# A nanobody against a bacterial cupin domain

The starting design was a nanobody that sat against a bacterial cupin type-2 domain-containing protein, using all three CDR loops and part of its framework. All structures and binding outcomes here were computed, and none was measured.

Target sequence: MRSILTSRVVGATGSVNFIDLTVVPSGSDIGVHTHADDNEEIYVVVSGTATMMVDGRRIAVSAGDVVVNRPGGTHGLWNTGAEELRLVVIEVPVGARGRAGS

Starting nanobody: EVQLVESGGGLVQPGGSLRLSCAASGSISNIFFSAWYRQAPGKGRELVAGISDGGSTDYADSVKGRFTISRDNAKNTLYLQMNSLRPEDTAVYYCAFFKYWTGNSPGGTYWGQGTLVTVSS

The two are predicted to dock like this:
Amino acid sequence: MRSILTSRVVGATGSVNFIDLTVVPSGSDIGVHTHADDNEEIYVVVSGTATMMVDGRRIAVSAGDVVVNRPGGTHGLWNTGAEELRLVVIEVPVGARGRAGS
Amino acid sequence: EVQLVESGGGLVQPGGSLRLSCAASGSISNIFFSAWYRQAPGKGRELVAGISDGGSTDYADSVKGRFTISRDNAKNTLYLQMNSLRPEDTAVYYCAFFKYWTGNSPGGTYWGQGTLVTVSS
Repeated sequence: MRSILTSRVVGATGSVNFIDLTVVPSGSDIGVHTHADDNEEIYVVVSGTATMMVDGRRIAVSAGDVVVNRPGGTHGLWNTGAEELRLVVIEVPVGARGRAGS
Repeated sequence: EVQLVESGGGLVQPGGSLRLSCAASGSISNIFFSAWYRQAPGKGRELVAGISDGGSTDYADSVKGRFTISRDNAKNTLYLQMNSLRPEDTAVYYCAFFKYWTGNSPGGTYWGQGTLVTVSS
């Protein structure tokens, strides 16, 4: 069983909570989780392939794909491919009250 | 809480055949992908073959035409038929089941303990 590796961007400022470079080895996963209502996460696939669950839907992703994981949404990612998956994960706060799915 | 047990490994001559089995127990609902991986001494773990819940298969280039993955859903068992074995196929072989999370059970990637395949030159 192989762990994922994450490097956080040093010096991120402004409206972004974090920017991470994440490496997911073949056969590893980022566990399914539900986001708080006050942020969204953006996955930018740099290289490799994976299967994601996004709000109950299975989608395949590959290099060049961008997936936005909505506030309050549920997602997970599994590297079902042969190569390591490299992605950038960006978390951005949602500033407007009342926008969260009401 | 999927438990996986591999069997069928062993010592075989080049050109020979082996059939690996991976019996799954526990909560096997929501398995969307099943696969065999291998790890040779001093090397990283690599995907050998995978099969989706829809039946689509994927193979490493090094094993295409020699290995066949299959799944028996009634027995909850994943198979790898390995033909025309080469010394380079020597490795510990692991099965893996990829499971969606549900409110009733955790998702994730589940691994067996591994079964050794040795192809003597």

Residues are numbered sequentially along each chain, without an antibody numbering scheme. The nanobody's F32 (CDR1) and F98 and Y100 (CDR3) gathered around the target's W78, while its F33 rested on target T80. Its D53 (CDR2) formed a salt bridge with target R58. In CDR3, W101 met target V32 and T109 hydrogen-bonded to target D29. Framework residues Y37 and W111 lay against target G27, and L47 against target A82.

Each round mutated the template, meaning the best nanobody so far, and was compared with it.

## The aromatic residues around the target's W78

Round 1 made F98→P in CDR3, and predicted binding was much weaker. The phenyl ring had covered the target's G27, W78 and T80, whereas the variant could not be placed reliably. Proline lacks that broad face and removes a backbone NH, and either loss could have mattered.

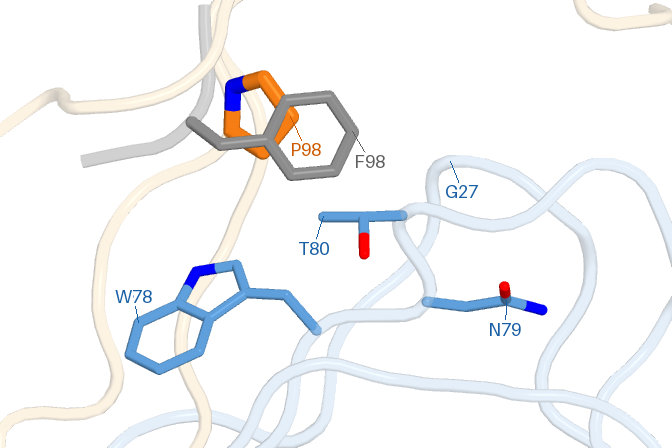
F98→P, laid onto the template's pose near target G27, W78 and T80, with the old side chain gray, the new one orange and target residues blue. The close-ups each come from a single predicted structure, whose polar contacts are dashed; a bond that most other predictions lack is treated as absent in the text.

In round 2, F32→I in CDR1 came out behind in the prediction. F32 had lain against the target's T51, R58, W78 and T80, and with isoleucine the pose became uncertain. Both side chains are hydrophobic, which suggested that shape and reach mattered too.

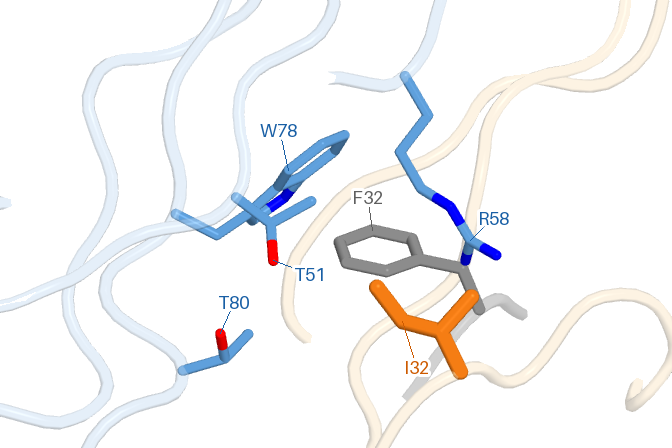
F32→I beside target T51, R58, W78 and T80.

Round 3 tried F32→T, with a large negative predicted effect. No dependable complex emerged. Threonine is branched like isoleucine but smaller and more polar, so it probably replaced even less of the ring's contact with the target's T51 and W78.

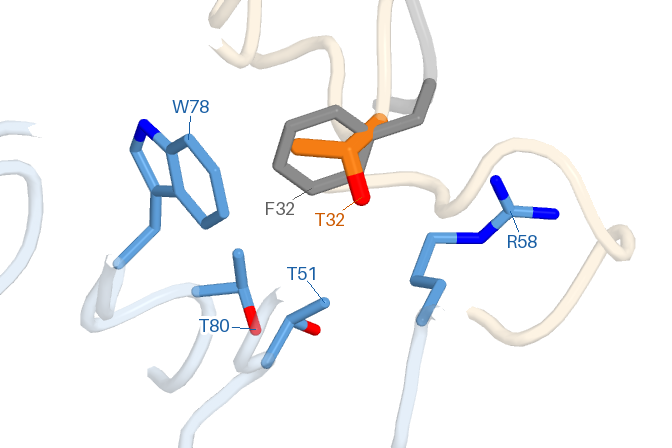
F32→T with target T51, R58, W78 and T80.

Round 4 combined F32→E with G108→L and T109→N in CDR3, and the variant was expected to be a far weaker binder. It put a charge in place of the ring and added bulk where glycine had only grazed the target's D29 and W78. It also changed the residue hydrogen-bonded to D29. The pose was unresolved, and no single mutation could be blamed.

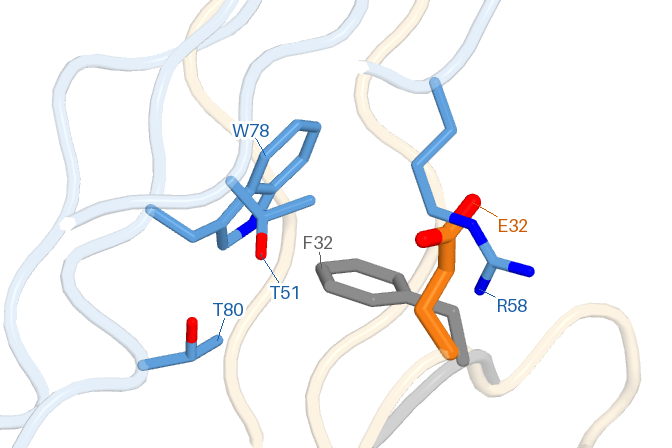
F32→E, laid onto the template's pose near target T51, R58, W78 and T80.

F33→Y, F98→H and T109→S, made together in round 5, fell far behind in the prediction. The original residues had met the target's T80, its G27–W78–T80 patch and its D29, respectively. Each replacement kept a ring or a hydroxyl, yet the three together left no trustworthy pose, and their effects could not be separated.

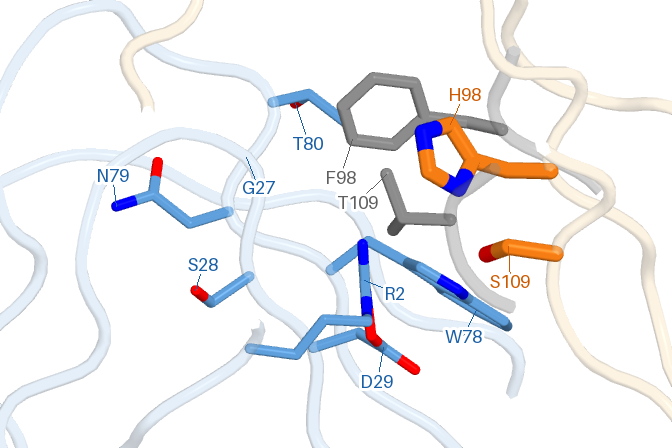
F98→H and T109→S near target G27, D29, W78 and T80.

With F98→L in round 6, predicted binding was weaker. The contacts with the target's G27, W78 and T80 gave way to an uncertain placement. Leucine is nonpolar and easier on the backbone than proline, so the flat ring itself seemed to count. A glycine such as G27 leaves backbone exposed for a ring to lie on.

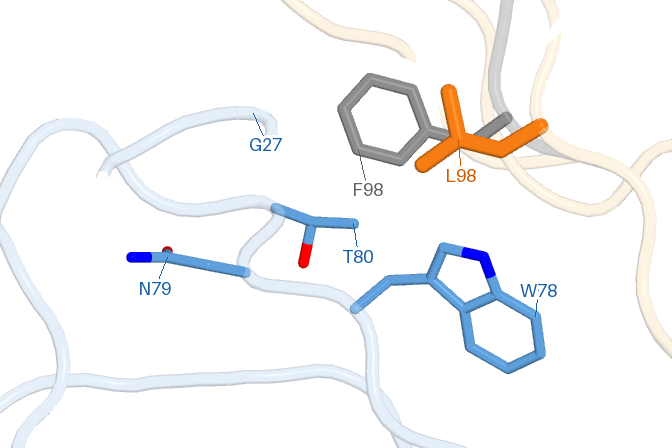
F98→L against target G27, W78 and T80.

## CDR3 and the target's V32 and M53

Round 7 introduced W101→P in CDR3, and the predicted effect was positive. Proline kept the contact with the target's V32, although the nanobody's F32 lost touch with target R58 and T80. The contacts alone did not explain the gain, but proline restricts the backbone and may have steadied the loop in a suitable shape. This variant became the template.

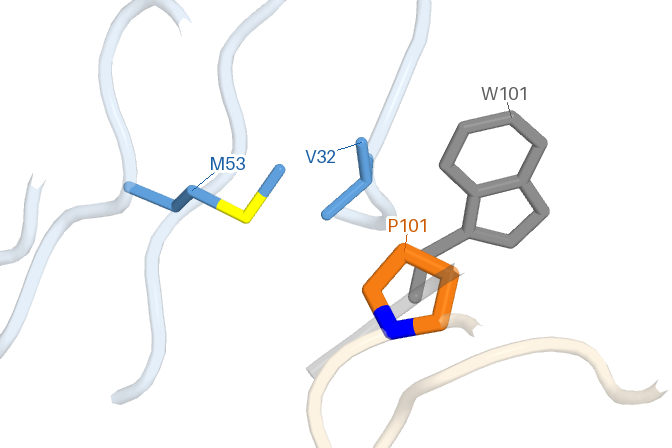
W101→P beside target V32 and M53.

In round 8, P101→V was expected to be a weaker binder. Proline had rested on the target's V32, while the valine variant had no reliable pose. Valine is similarly small and nonpolar, so the result pointed to proline's backbone constraint more than its size.

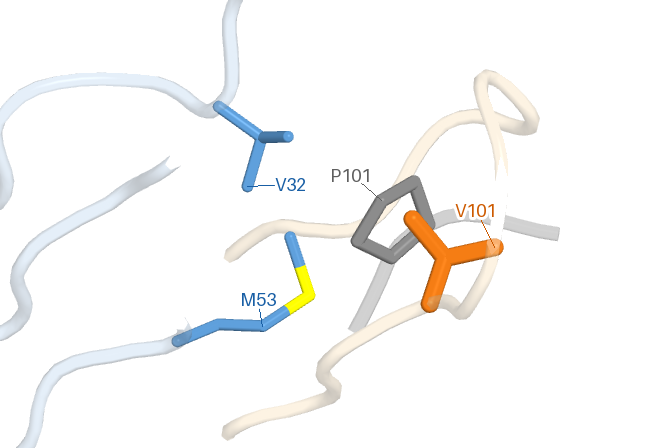
P101→V near target V32 and M53.

Round 9 repeated F98→P on the new template, and it came out far behind in the prediction. Removing the ring from the target's G27, W78 and T80 again left the complex ill-defined. What proline offered at position 101 evidently did not transfer along the loop.

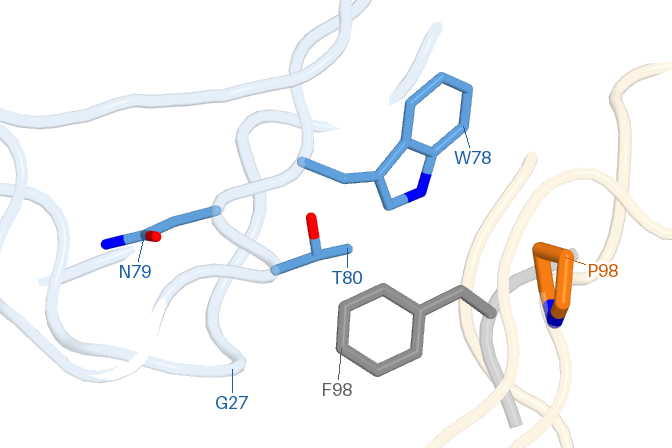
F98→P with target G27, W78 and T80.

Round 10 brought F33→H, F98→Y and Y100→F together, and predicted binding was stronger. H33 stayed on the target's T80, and Y98 still covered its G27, W78 and T80. F100 lay against target M53, R58 and W78 as Y100 had in the template, but without the hydrogen bond to R58. The nanobody's Y37 gained a hydrogen bond to target S26.

Every ring thus kept its place while the polar groups moved. This round could not assign the credit, and all three mutations were carried forward.

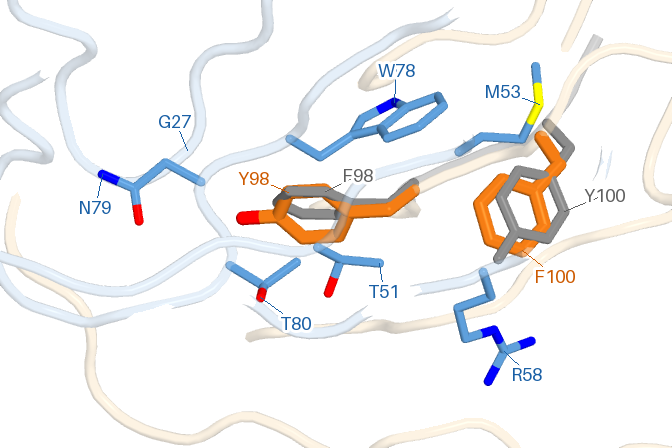
F98→Y and Y100→F among target G27, M53, R58, W78 and T80.

The predicted effect of P101→E in round 11 was negative. In this template proline touched the target's V32 and M53, whereas glutamate only brushed V32. A flexible, charged side chain plausibly suited that nonpolar pair poorly and no longer braced the loop. New contacts from the nanobody's R45 and W111 to target M1 did not compensate.

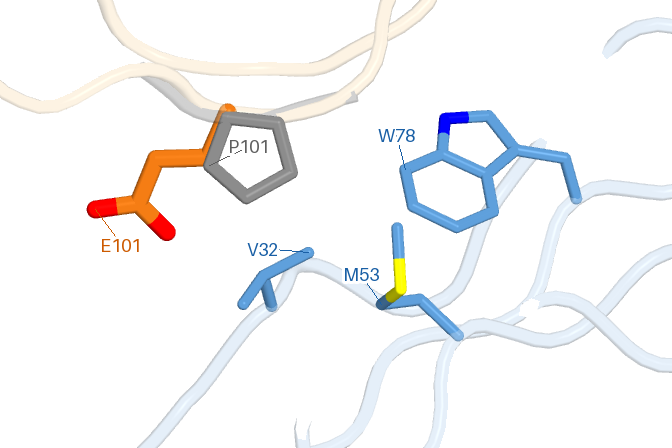
P101→E near target V32, M53 and W78.

## CDR2 and CDR1 along the target's R58 and T80

Round 12 made D53→P in CDR2, and predicted binding was far weaker. Aspartate had paired with the target's positively charged R58, and the proline variant could not be positioned with confidence. Besides losing the charge, it may have distorted the loop.

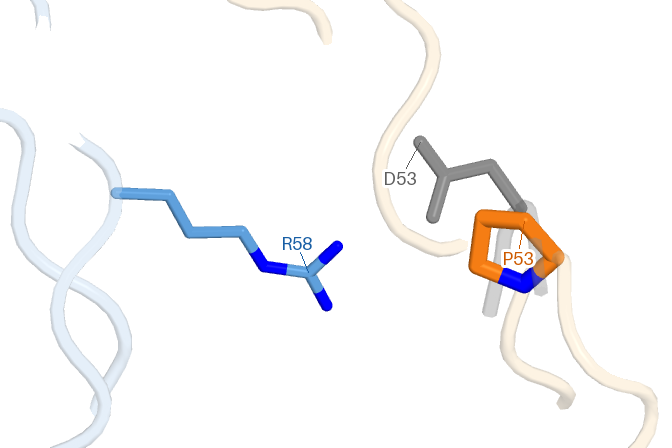
D53→P opposite target R58.

D53→W followed in round 13 and was expected to be a much weaker binder. Tryptophan can stack against arginine, but here it made no consistent contact with the target. The two replacements shared the loss of the salt bridge to target R58, making that the simplest explanation for both.

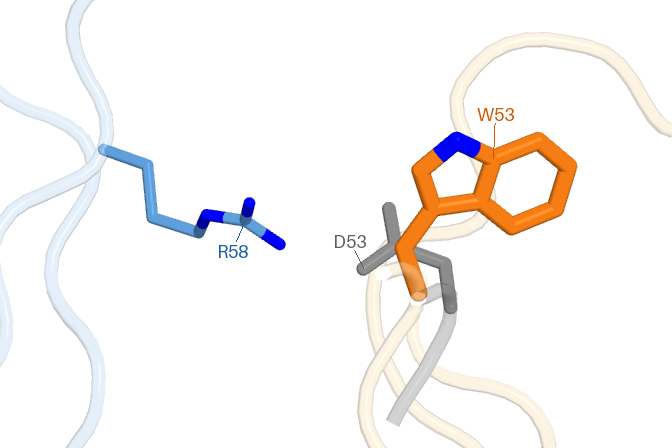
D53→W and target R58.

Round 14 reverted one mutation with H33→F, which came out behind in the prediction. Both rings contacted the target's T80. With phenylalanine, however, the nanobody's Y37 lost its hold on target S26 and its hydrogen bond to the G27 backbone. Meanwhile its F100 reached target G56 and R57, and its R45 reached target M1.

This isolated a benefit of histidine in this template. The smaller, more polar ring may have let the whole nanobody seat differently, helping Y37 indirectly.

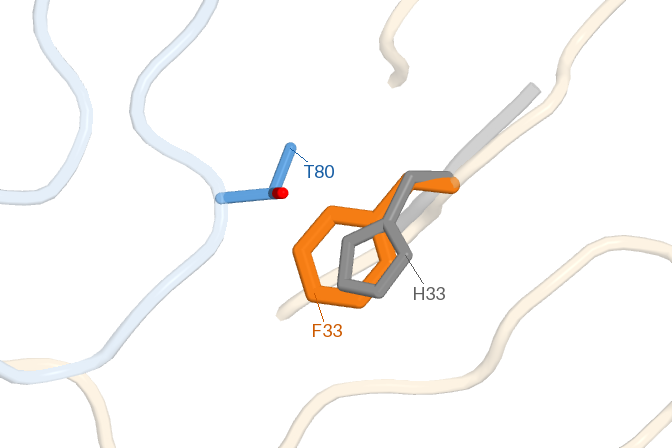
H33→F beside target T80.

In round 15, F32→L, D53→R and G108→A had a strongly negative predicted effect. The template had a ring on the target's T51 and W78, a salt bridge to its R58, and a backbone hydrogen bond from G108 to its W78. The variant had no settled pose. Repulsion between the arginines was plausible, but so were poorer packing and crowding at the former glycine.

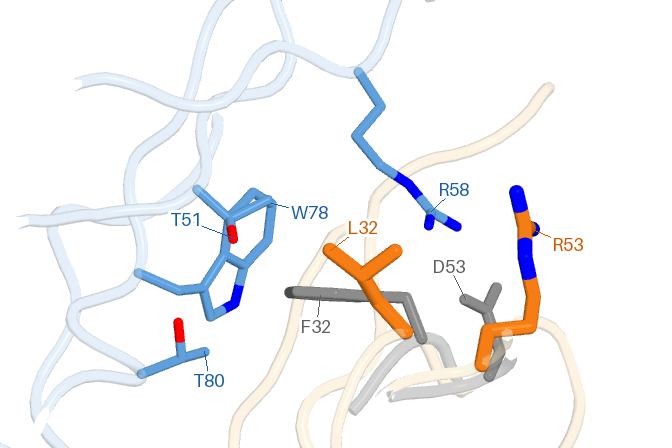
F32→L and D53→R, laid onto the template's pose near target T51, R58 and W78.

Round 16 joined F32→I, Y98→N and P101→W, and predicted binding was much weaker. This removed two rings from around the target's W78 and the proline from its V32 and M53, leaving the placement uncertain. The result agreed with earlier single mutations at these positions, without revealing each one's share.

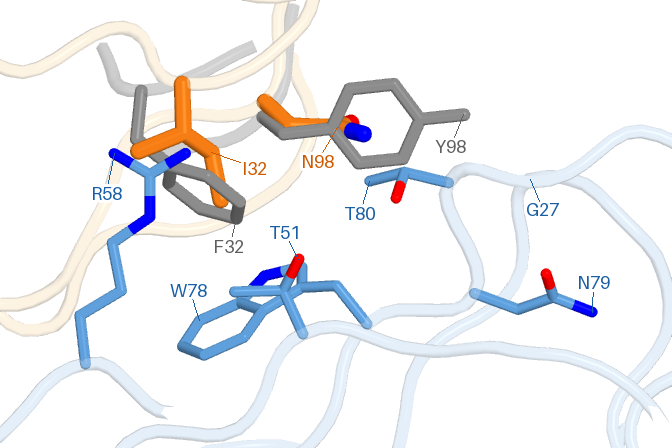
F32→I and Y98→N among target G27, T51, W78 and T80.

## The target's D29 and W78

T109→V in CDR3, tried in round 17, came out ahead in the prediction. Threonine's hydrogen bonds to the target's D29, including one through the backbone, gave way to simple packing, and the nanobody's P101 gained contact with target W78. Valine keeps threonine's branched shape with a methyl in place of the hydroxyl. Hydrogen bonds must compete with water, so a closer fit may have been worth more here. This variant became the template.

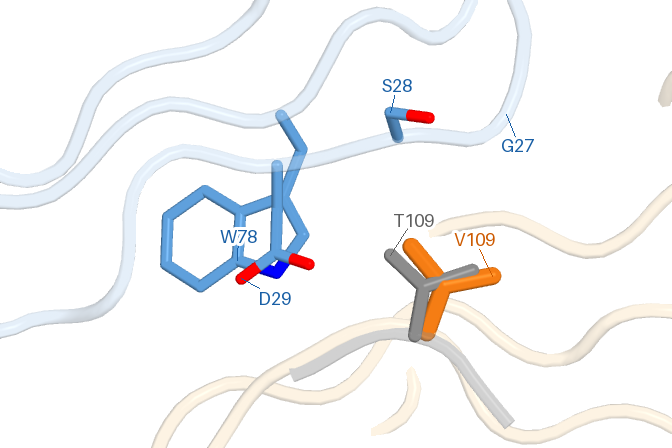
T109→V near target D29 and W78.

Round 18 tested F32→M, and the variant was expected to be a far weaker binder. Methionine retained the target's T51 and W78 but missed R58, which phenylalanine touched in this template. The nanobody's P101 also lost target W78. As with isoleucine and threonine, the likely shortcoming was the absence of a broad, rigid ring.

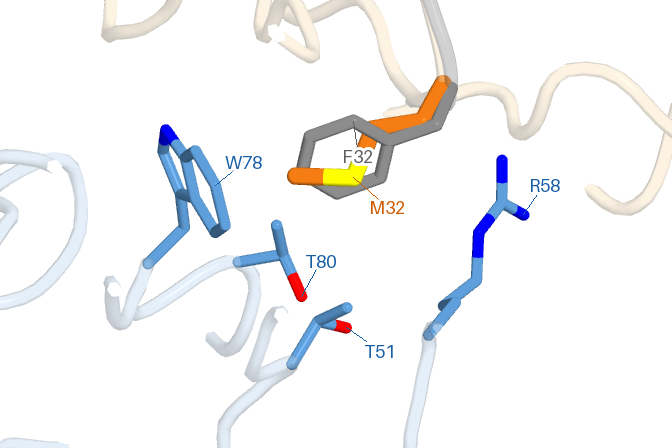
F32→M with target T51, R58, W78 and T80.

Round 19 combined H33→N, K99→W and G108→H, with a large negative predicted effect. It removed the ring on the target's T80, enlarged a lysine that had only skimmed its W78, and put a side chain on the glycine whose backbone bonded to W78. Crowding was possible, but without a credible pose the cause remained open.

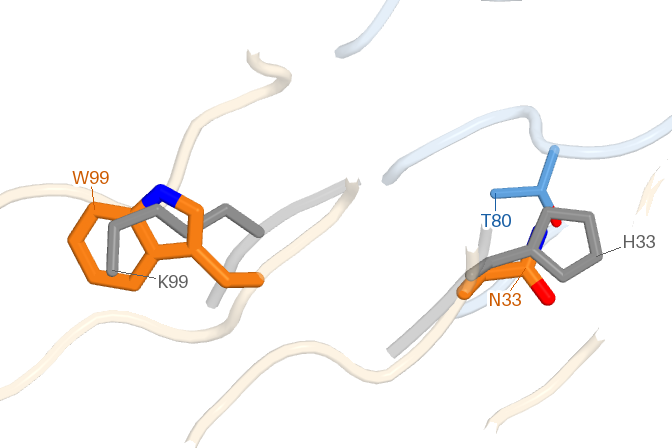
H33→N and K99→W, shown with target T80.

## The complex as a whole

The best design was the template from round 17, carrying F33→H, F98→Y, Y100→F, W101→P and T109→V. It had a confidently modelled interface and was expected to be a far stronger binder than the starting nanobody.

Final nanobody: EVQLVESGGGLVQPGGSLRLSCAASGSISNIFHSAWYRQAPGKGRELVAGISDGGSTDYADSVKGRFTISRDNAKNTLYLQMNSLRPEDTAVYYCAFYKFPTGNSPGGVYWGQGTLVTVSS

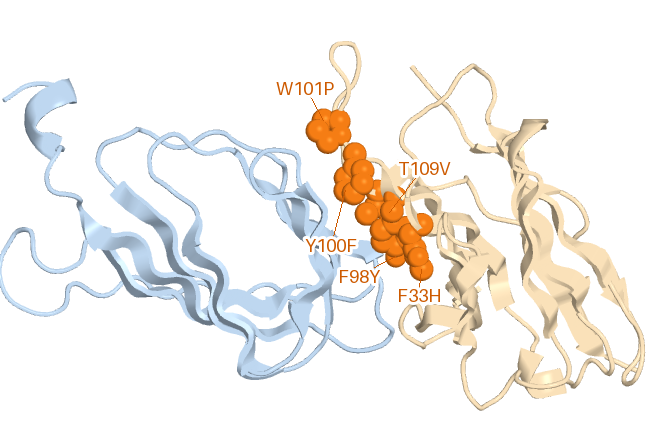
The final complex, with the target pale blue, the nanobody pale orange and the side chains that differ from the start as orange spheres.

## What this target wants from a binder

The predictions favored aromatic rings around the target's W78. That meant phenylalanine at nanobody position 32, tyrosine or phenylalanine at 98 over target G27 and T80, and a ring at 100 against target M53 and R58, although nothing nonaromatic was tried there. They also favored aspartate at nanobody position 53 to pair with R58.

Around this core, they preferred histidine to phenylalanine at 33, proline at 101 against target V32 and M53, and valine to threonine at 109 beside target D29. The nanobody's Y37, L47 and W111 supplied framework contacts but were never varied. Keeping its G108 looked prudent, though it was only replaced in combinations.

The predictions argued against nonaromatic side chains at 32 and 98, losing the negative charge at 53, and giving up the proline at 101. Hydrophobicity alone did not stand in for a ring, and hydrogen bonds could be lost while predicted binding improved.